Q: The target is a coiled coil domain-containing protein from Marinilabiliaceae, possibly just one domain of it: MKNKDAYIEKFEAQIKELQADIDKLDAKAKQSEADMKIKYQDELEQLRGKRDQLKGRLTEIKNASDDAWEELKSGAEKAFDDLKNSWKTAMDKFNKE

The starting binder is a nanobody: QVQLVESGGGLVQAGDSLRLSCAASGLTFDFYDMGWFRQAPGREREFVASISSSGITSYGTDSVKGRFAISRDNAKNTMYLQMNSLKPEDTAVYYCAADPVFIEPTRARYWGQGTQVTVSS

With each chain numbered sequentially, how does it sit?

A: The structures here are models, and every effect on binding is a computed estimate, untested by experiment. The nanobody lies against the target's helices. In CDR1, F31 packs among target Q19, I22, L44, R48 and R51, while T28 and Y32 hydrogen-bond to target D23. CDR3 runs from around target K16 to K62.

Q: Would T28A with D99T be a gain or a loss for binding?

A: A large predicted loss. Binder T28 hydrogen-bonds to target D23 and D26, and D99 in CDR3 forms a salt bridge with target K16. The replacements remove a hydroxyl and a charge together, and the candidate has no reliable pose.

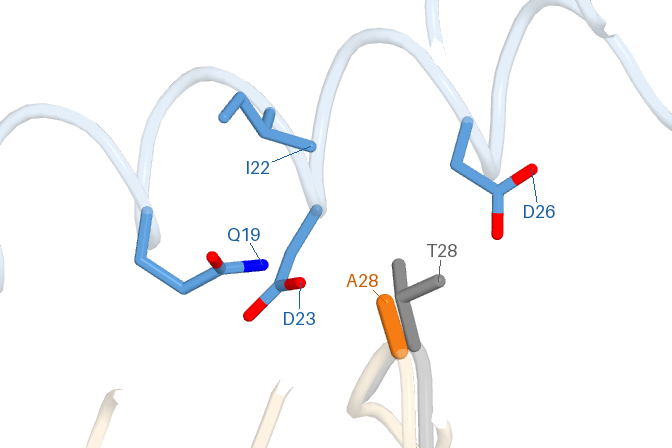
T28A, overlaid on the earlier pose near target Q19, I22, D23 and D26, with the old side chain gray, the new one orange and target residues blue. Here and below, any dashes link polar atoms that lie close in one sampled model; the description keeps to bonds found in a majority of the models.

Q: Where does D99T alone stand against the incumbent, the best design so far?

A: Far behind in predicted binding, and without a dependable pose. Neutral threonine cannot form a salt bridge with target K16, which suggests that this design relies on that charge pair.

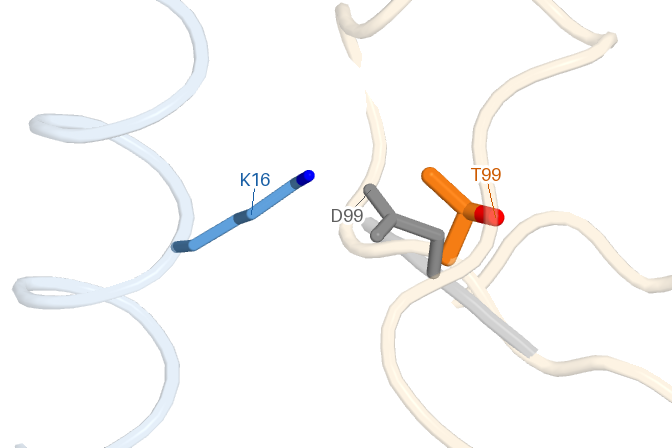
D99T, overlaid on the earlier pose beside target K16.

Q: With L27F, would the complex be more or less stable?

A: Much less stable, as modelled. Binder L27 in CDR1 only grazes target D23, so contacts say little about why the placement becomes uncertain. The larger ring may disturb the loop.

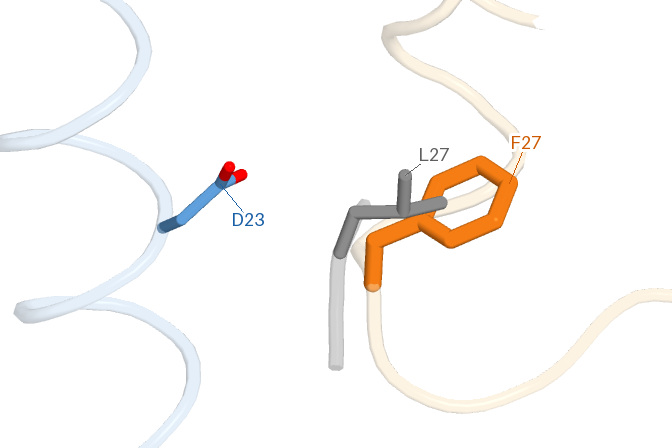
L27F beside target D23.

Q: Is R107N a gain or a loss?

A: A predicted loss. Binder R107 in CDR3 forms salt bridges with target D5 and E12, packs against E9 and has a backbone hydrogen bond with K16. Short, neutral asparagine probably serves this acidic patch less well, and no clear pose emerges.

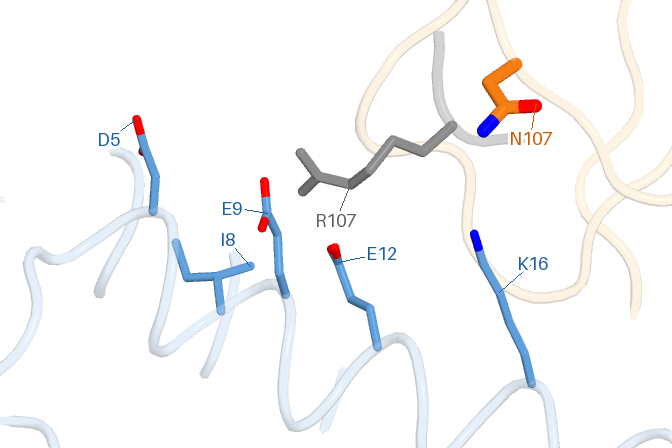
R107N with target D5, I8, E9, E12 and K16.

Q: Where does V101I stand?

A: Behind the incumbent in predicted binding. Binder V101 in CDR3 nestles against target E12, I15 and K55. An extra carbon may crowd that space, though the pose is too uncertain to show it.

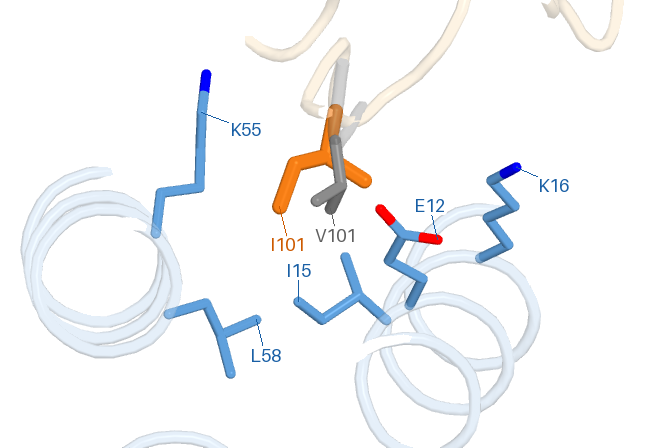
V101I with target E12, I15, K16, K55 and L58.

Q: Would Y32M with D99V make the complex more or less stable?

A: Much less stable, by prediction, with no trustworthy pose. Binder Y32 packs on target Q19 and D23 and hydrogen-bonds to D23. Methionine lacks its ring and hydroxyl, and valine lacks the charge for target K16. Either could be responsible.

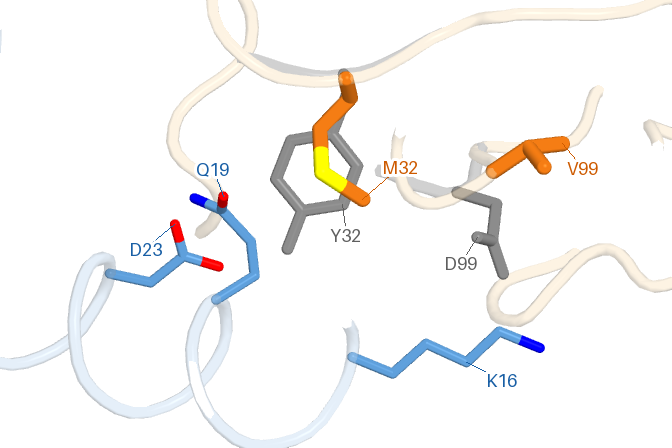
Y32M and D99V, overlaid on the earlier pose near target K16, Q19 and D23.

Q: Is S53T a gain or a loss?

A: A large computed loss. Binder S53 in CDR2 has a backbone hydrogen bond with target R48. Threonine could in principle keep it, yet the candidate finds no settled placement, so perhaps the added methyl lacks room.

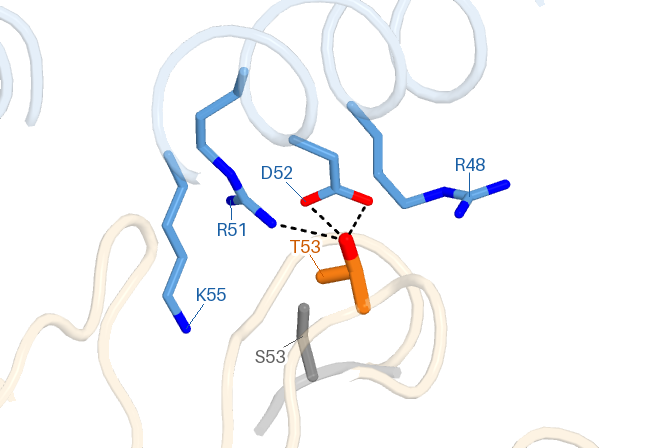
S53T with target R48, R51, D52 and K55.

Q: Where does T28A with R107N stand?

A: Ahead in predicted binding, and it becomes the incumbent. Binder A28 keeps the backbone hydrogen bond to target D23 and packs on D26, while N107 makes no lasting contact. Elsewhere, binder F31 reaches target L47, P100 gains a backbone hydrogen bond with R51, and V101 packs on K16. Packing is lost between binder D99 and target K16, P100 and I15, and V101 and K55.

The interface seems to settle differently. R107N alone does worse and T28A never appears alone, so the credit stays with the pair.

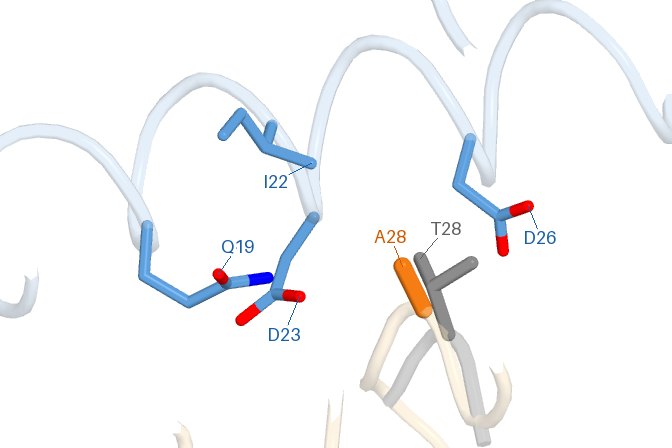
T28A with target Q19, I22, D23 and D26.

Q: Would adding Y32L and N107A make the complex more or less stable?

A: Much less stable in the prediction, with no convincing pose. Leucine cannot supply binder Y32's hydrogen bond to target D23. Since binder N107 has no steady contact to lose, Y32L is the likelier cause, though it is not isolated.

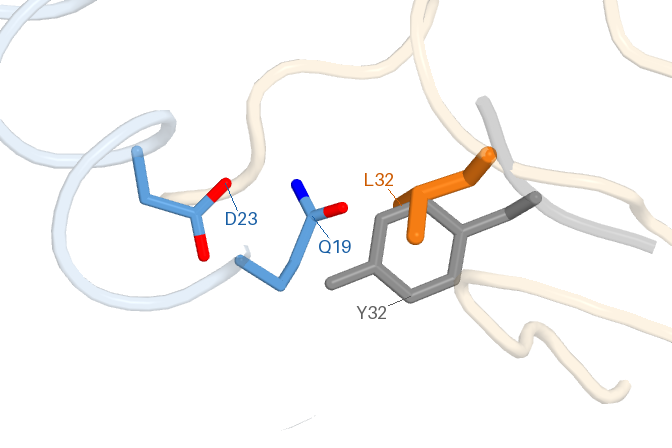
Y32L with target Q19 and D23.

Q: Are Y32D and D99H together a gain or a loss?

A: A large predicted loss, and the pose is unresolved. Binder D99 only brushes target K16 in this incumbent. Y32D removes the ring from target Q19 and could put an acid beside target D23, a plausible repulsion, but histidine may also contribute.

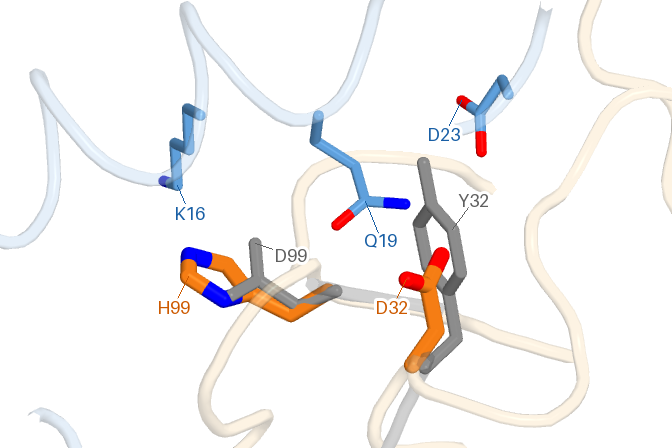
Y32D and D99H, overlaid on the earlier pose near target K16, Q19 and D23.

Q: Where does Y32A with P100L stand?

A: Far behind in modelled binding, without a reliable placement. Binder P100 packs on target K16 and Q19, and Y32 also rests on Q19. Losing both the tyrosine ring and proline's rigidity may undo that shared surface.

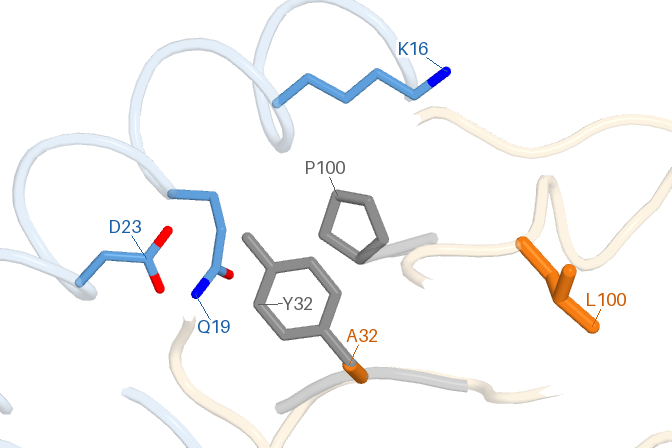
P100L and Y32A, overlaid on the earlier pose near target K16, Q19 and D23.

Q: With F31L, is the complex more or less stable?

A: Much less stable, as computed. Binder F31 sits among target I22, L44 and L47, flanked by Q19, R48 and R51. Leucine is hydrophobic too, but probably cannot fill this pocket as a broad, flat ring does. No firm pose results.

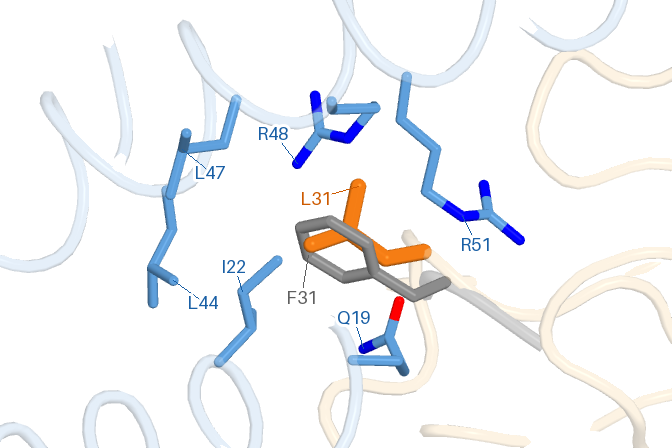
F31L with target Q19, I22, L44, L47, R48 and R51.

Q: Is P105D a gain or a loss?

A: A predicted gain, and it is carried forward. Neither residue at this CDR3 position touches the target steadily. Binder F102 even loses its packing on target K55, and E104 its salt bridge with target K62, so the contacts leave the gain unexplained.

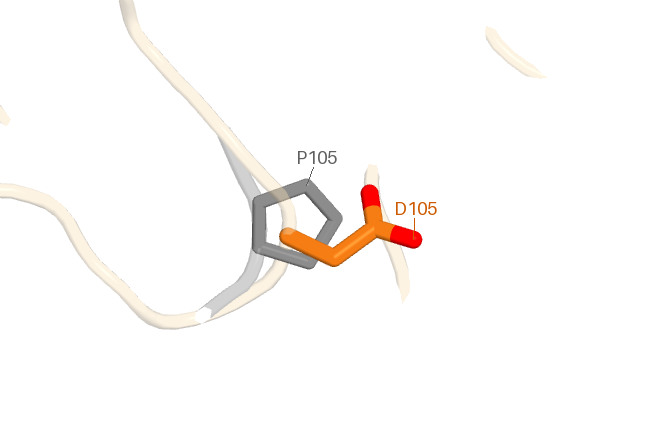
P105D, with no target residue near enough to draw.

Q: Where does T57Q with R109D stand?

A: Ahead in predicted binding, and both stay. In CDR3, binder R109 hydrogen-bonds to the backbone of target K16, whereas D109 packs on that lysine and forms a salt bridge with it. The bridge from binder E104 to target K62 also returns. Swapping a like charge for an opposite one is a plausible reason, but T57Q in CDR2 cannot be excluded, although it has no steady contact before or after.

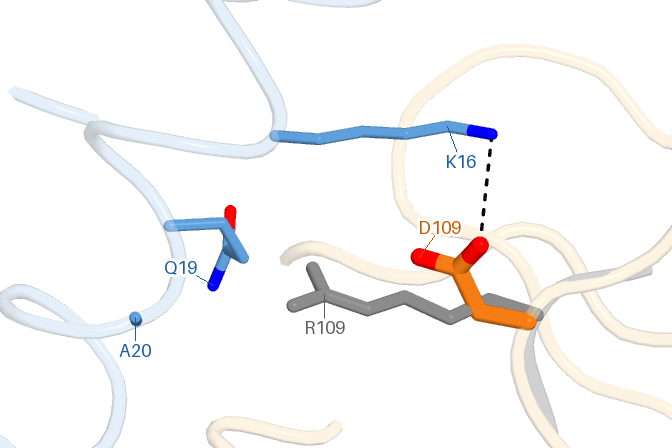
R109D with target K16, Q19 and A20.

Q: Would F31S make the complex more or less stable?

A: Much less stable, by prediction. Binder S31 keeps the backbone hydrogen bond with target R51 and adds a hydrogen bond to R48, and binder E104 no longer sits close to the like charge of target E12. But all the ring's packing disappears. As with leucine, the pocket appears underfilled.

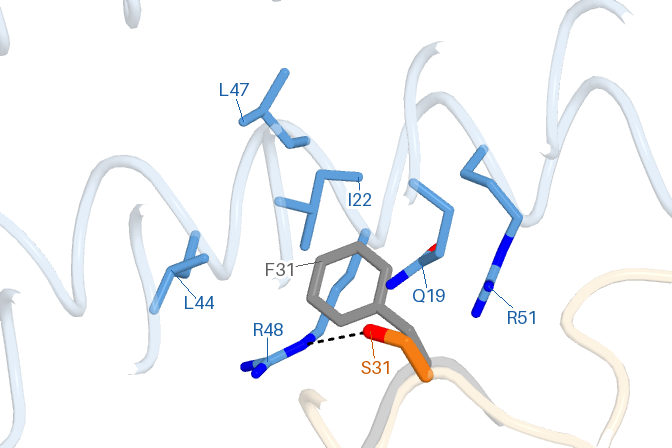
F31S with target Q19, I22, L44, L47, R48 and R51.

Q: Is D33Q a gain or a loss?

A: A large predicted loss. Binder D33 in CDR1 forms a salt bridge with target K55. Neutral glutamine holds no steady contact and the nanobody takes a different pose, suggesting that the charge pair helps position it.

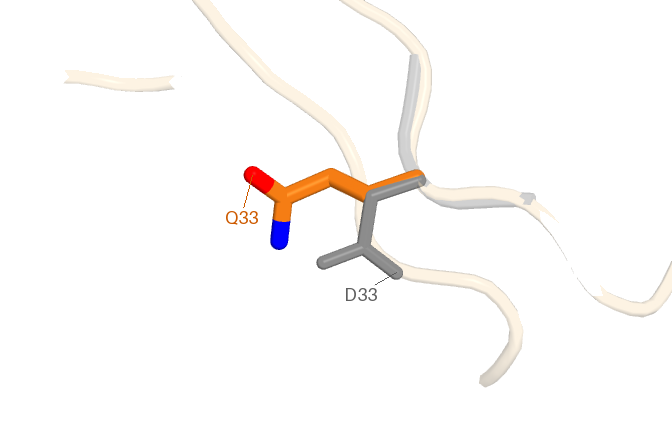
D33Q, with the old binder overlaid on the new pose and no target residue near enough to draw.

Q: Where does D99T stand against the current incumbent?

A: Ahead in predicted binding, and it is kept. Binder D99 has a salt bridge with target K16 in this incumbent, while T99 only skims it. The same replacement is very costly in the starting design, but D109 now offers K16 another partner. That may make D99 redundant and its removal a relief from crowded negative charge, though other replacements also separate the two backgrounds.

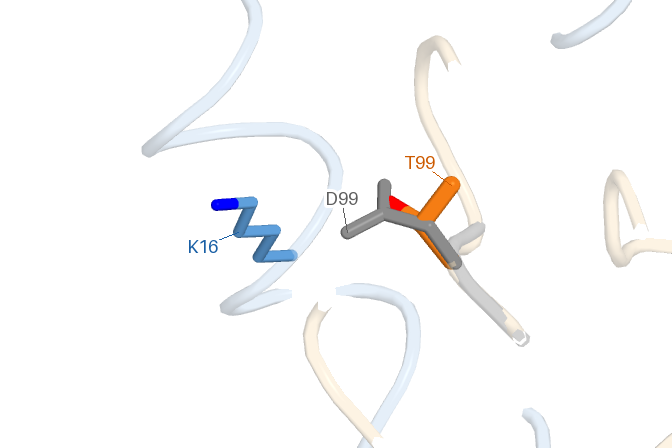
D99T beside target K16.

Q: Which design is best overall?

A: The one carrying T28A, T57Q, D99T, P105D, R107N and R109D. Its predicted binding is far better than the start's, and its interface is modelled with confidence.

Its sequence is: QVQLVESGGGLVQAGDSLRLSCAASGLAFDFYDMGWFRQAPGREREFVASISSSGIQSYGTDSVKGRFAISRDNAKNTMYLQMNSLKPEDTAVYYCAATPVFIEDTNADYWGQGTQVTVSS

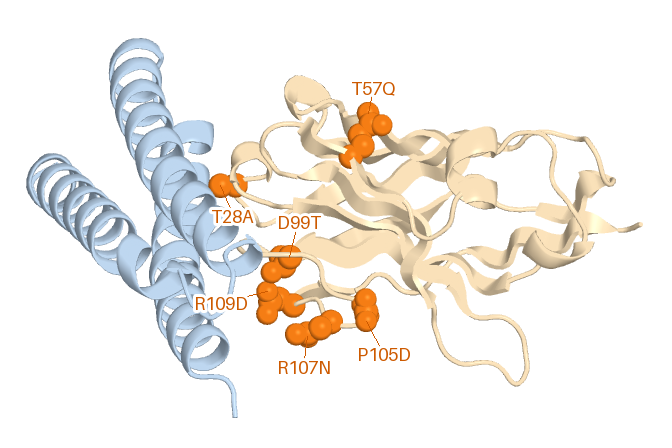
The final complex, with the target pale blue, the binder pale orange and side chains that differ from the start as orange spheres.

Q: What does this target want from a binder?

A: The predictions favor an aromatic ring at binder position 31, in the pocket around target I22, L44 and L47, and acids facing the target's lysines: D33 for K55, and a partner for K16, finally D109. They favor keeping binder Y32 against target Q19 and D23, although it is never replaced alone. In CDR3, P100, V101 and F102 supply packing along target E12, I15, K16, Q19, K55, L58 and K62, and E104 pairs with K62.

They disfavor shrinking binder F31, neutralizing D33 or leaving target K16 without an acid. Extra bulk at binder positions 27, 53 and 101 also fares poorly in the starting design. Replacements at 99 and 107 depend on what accompanies them, so each is best judged in the design that will carry it.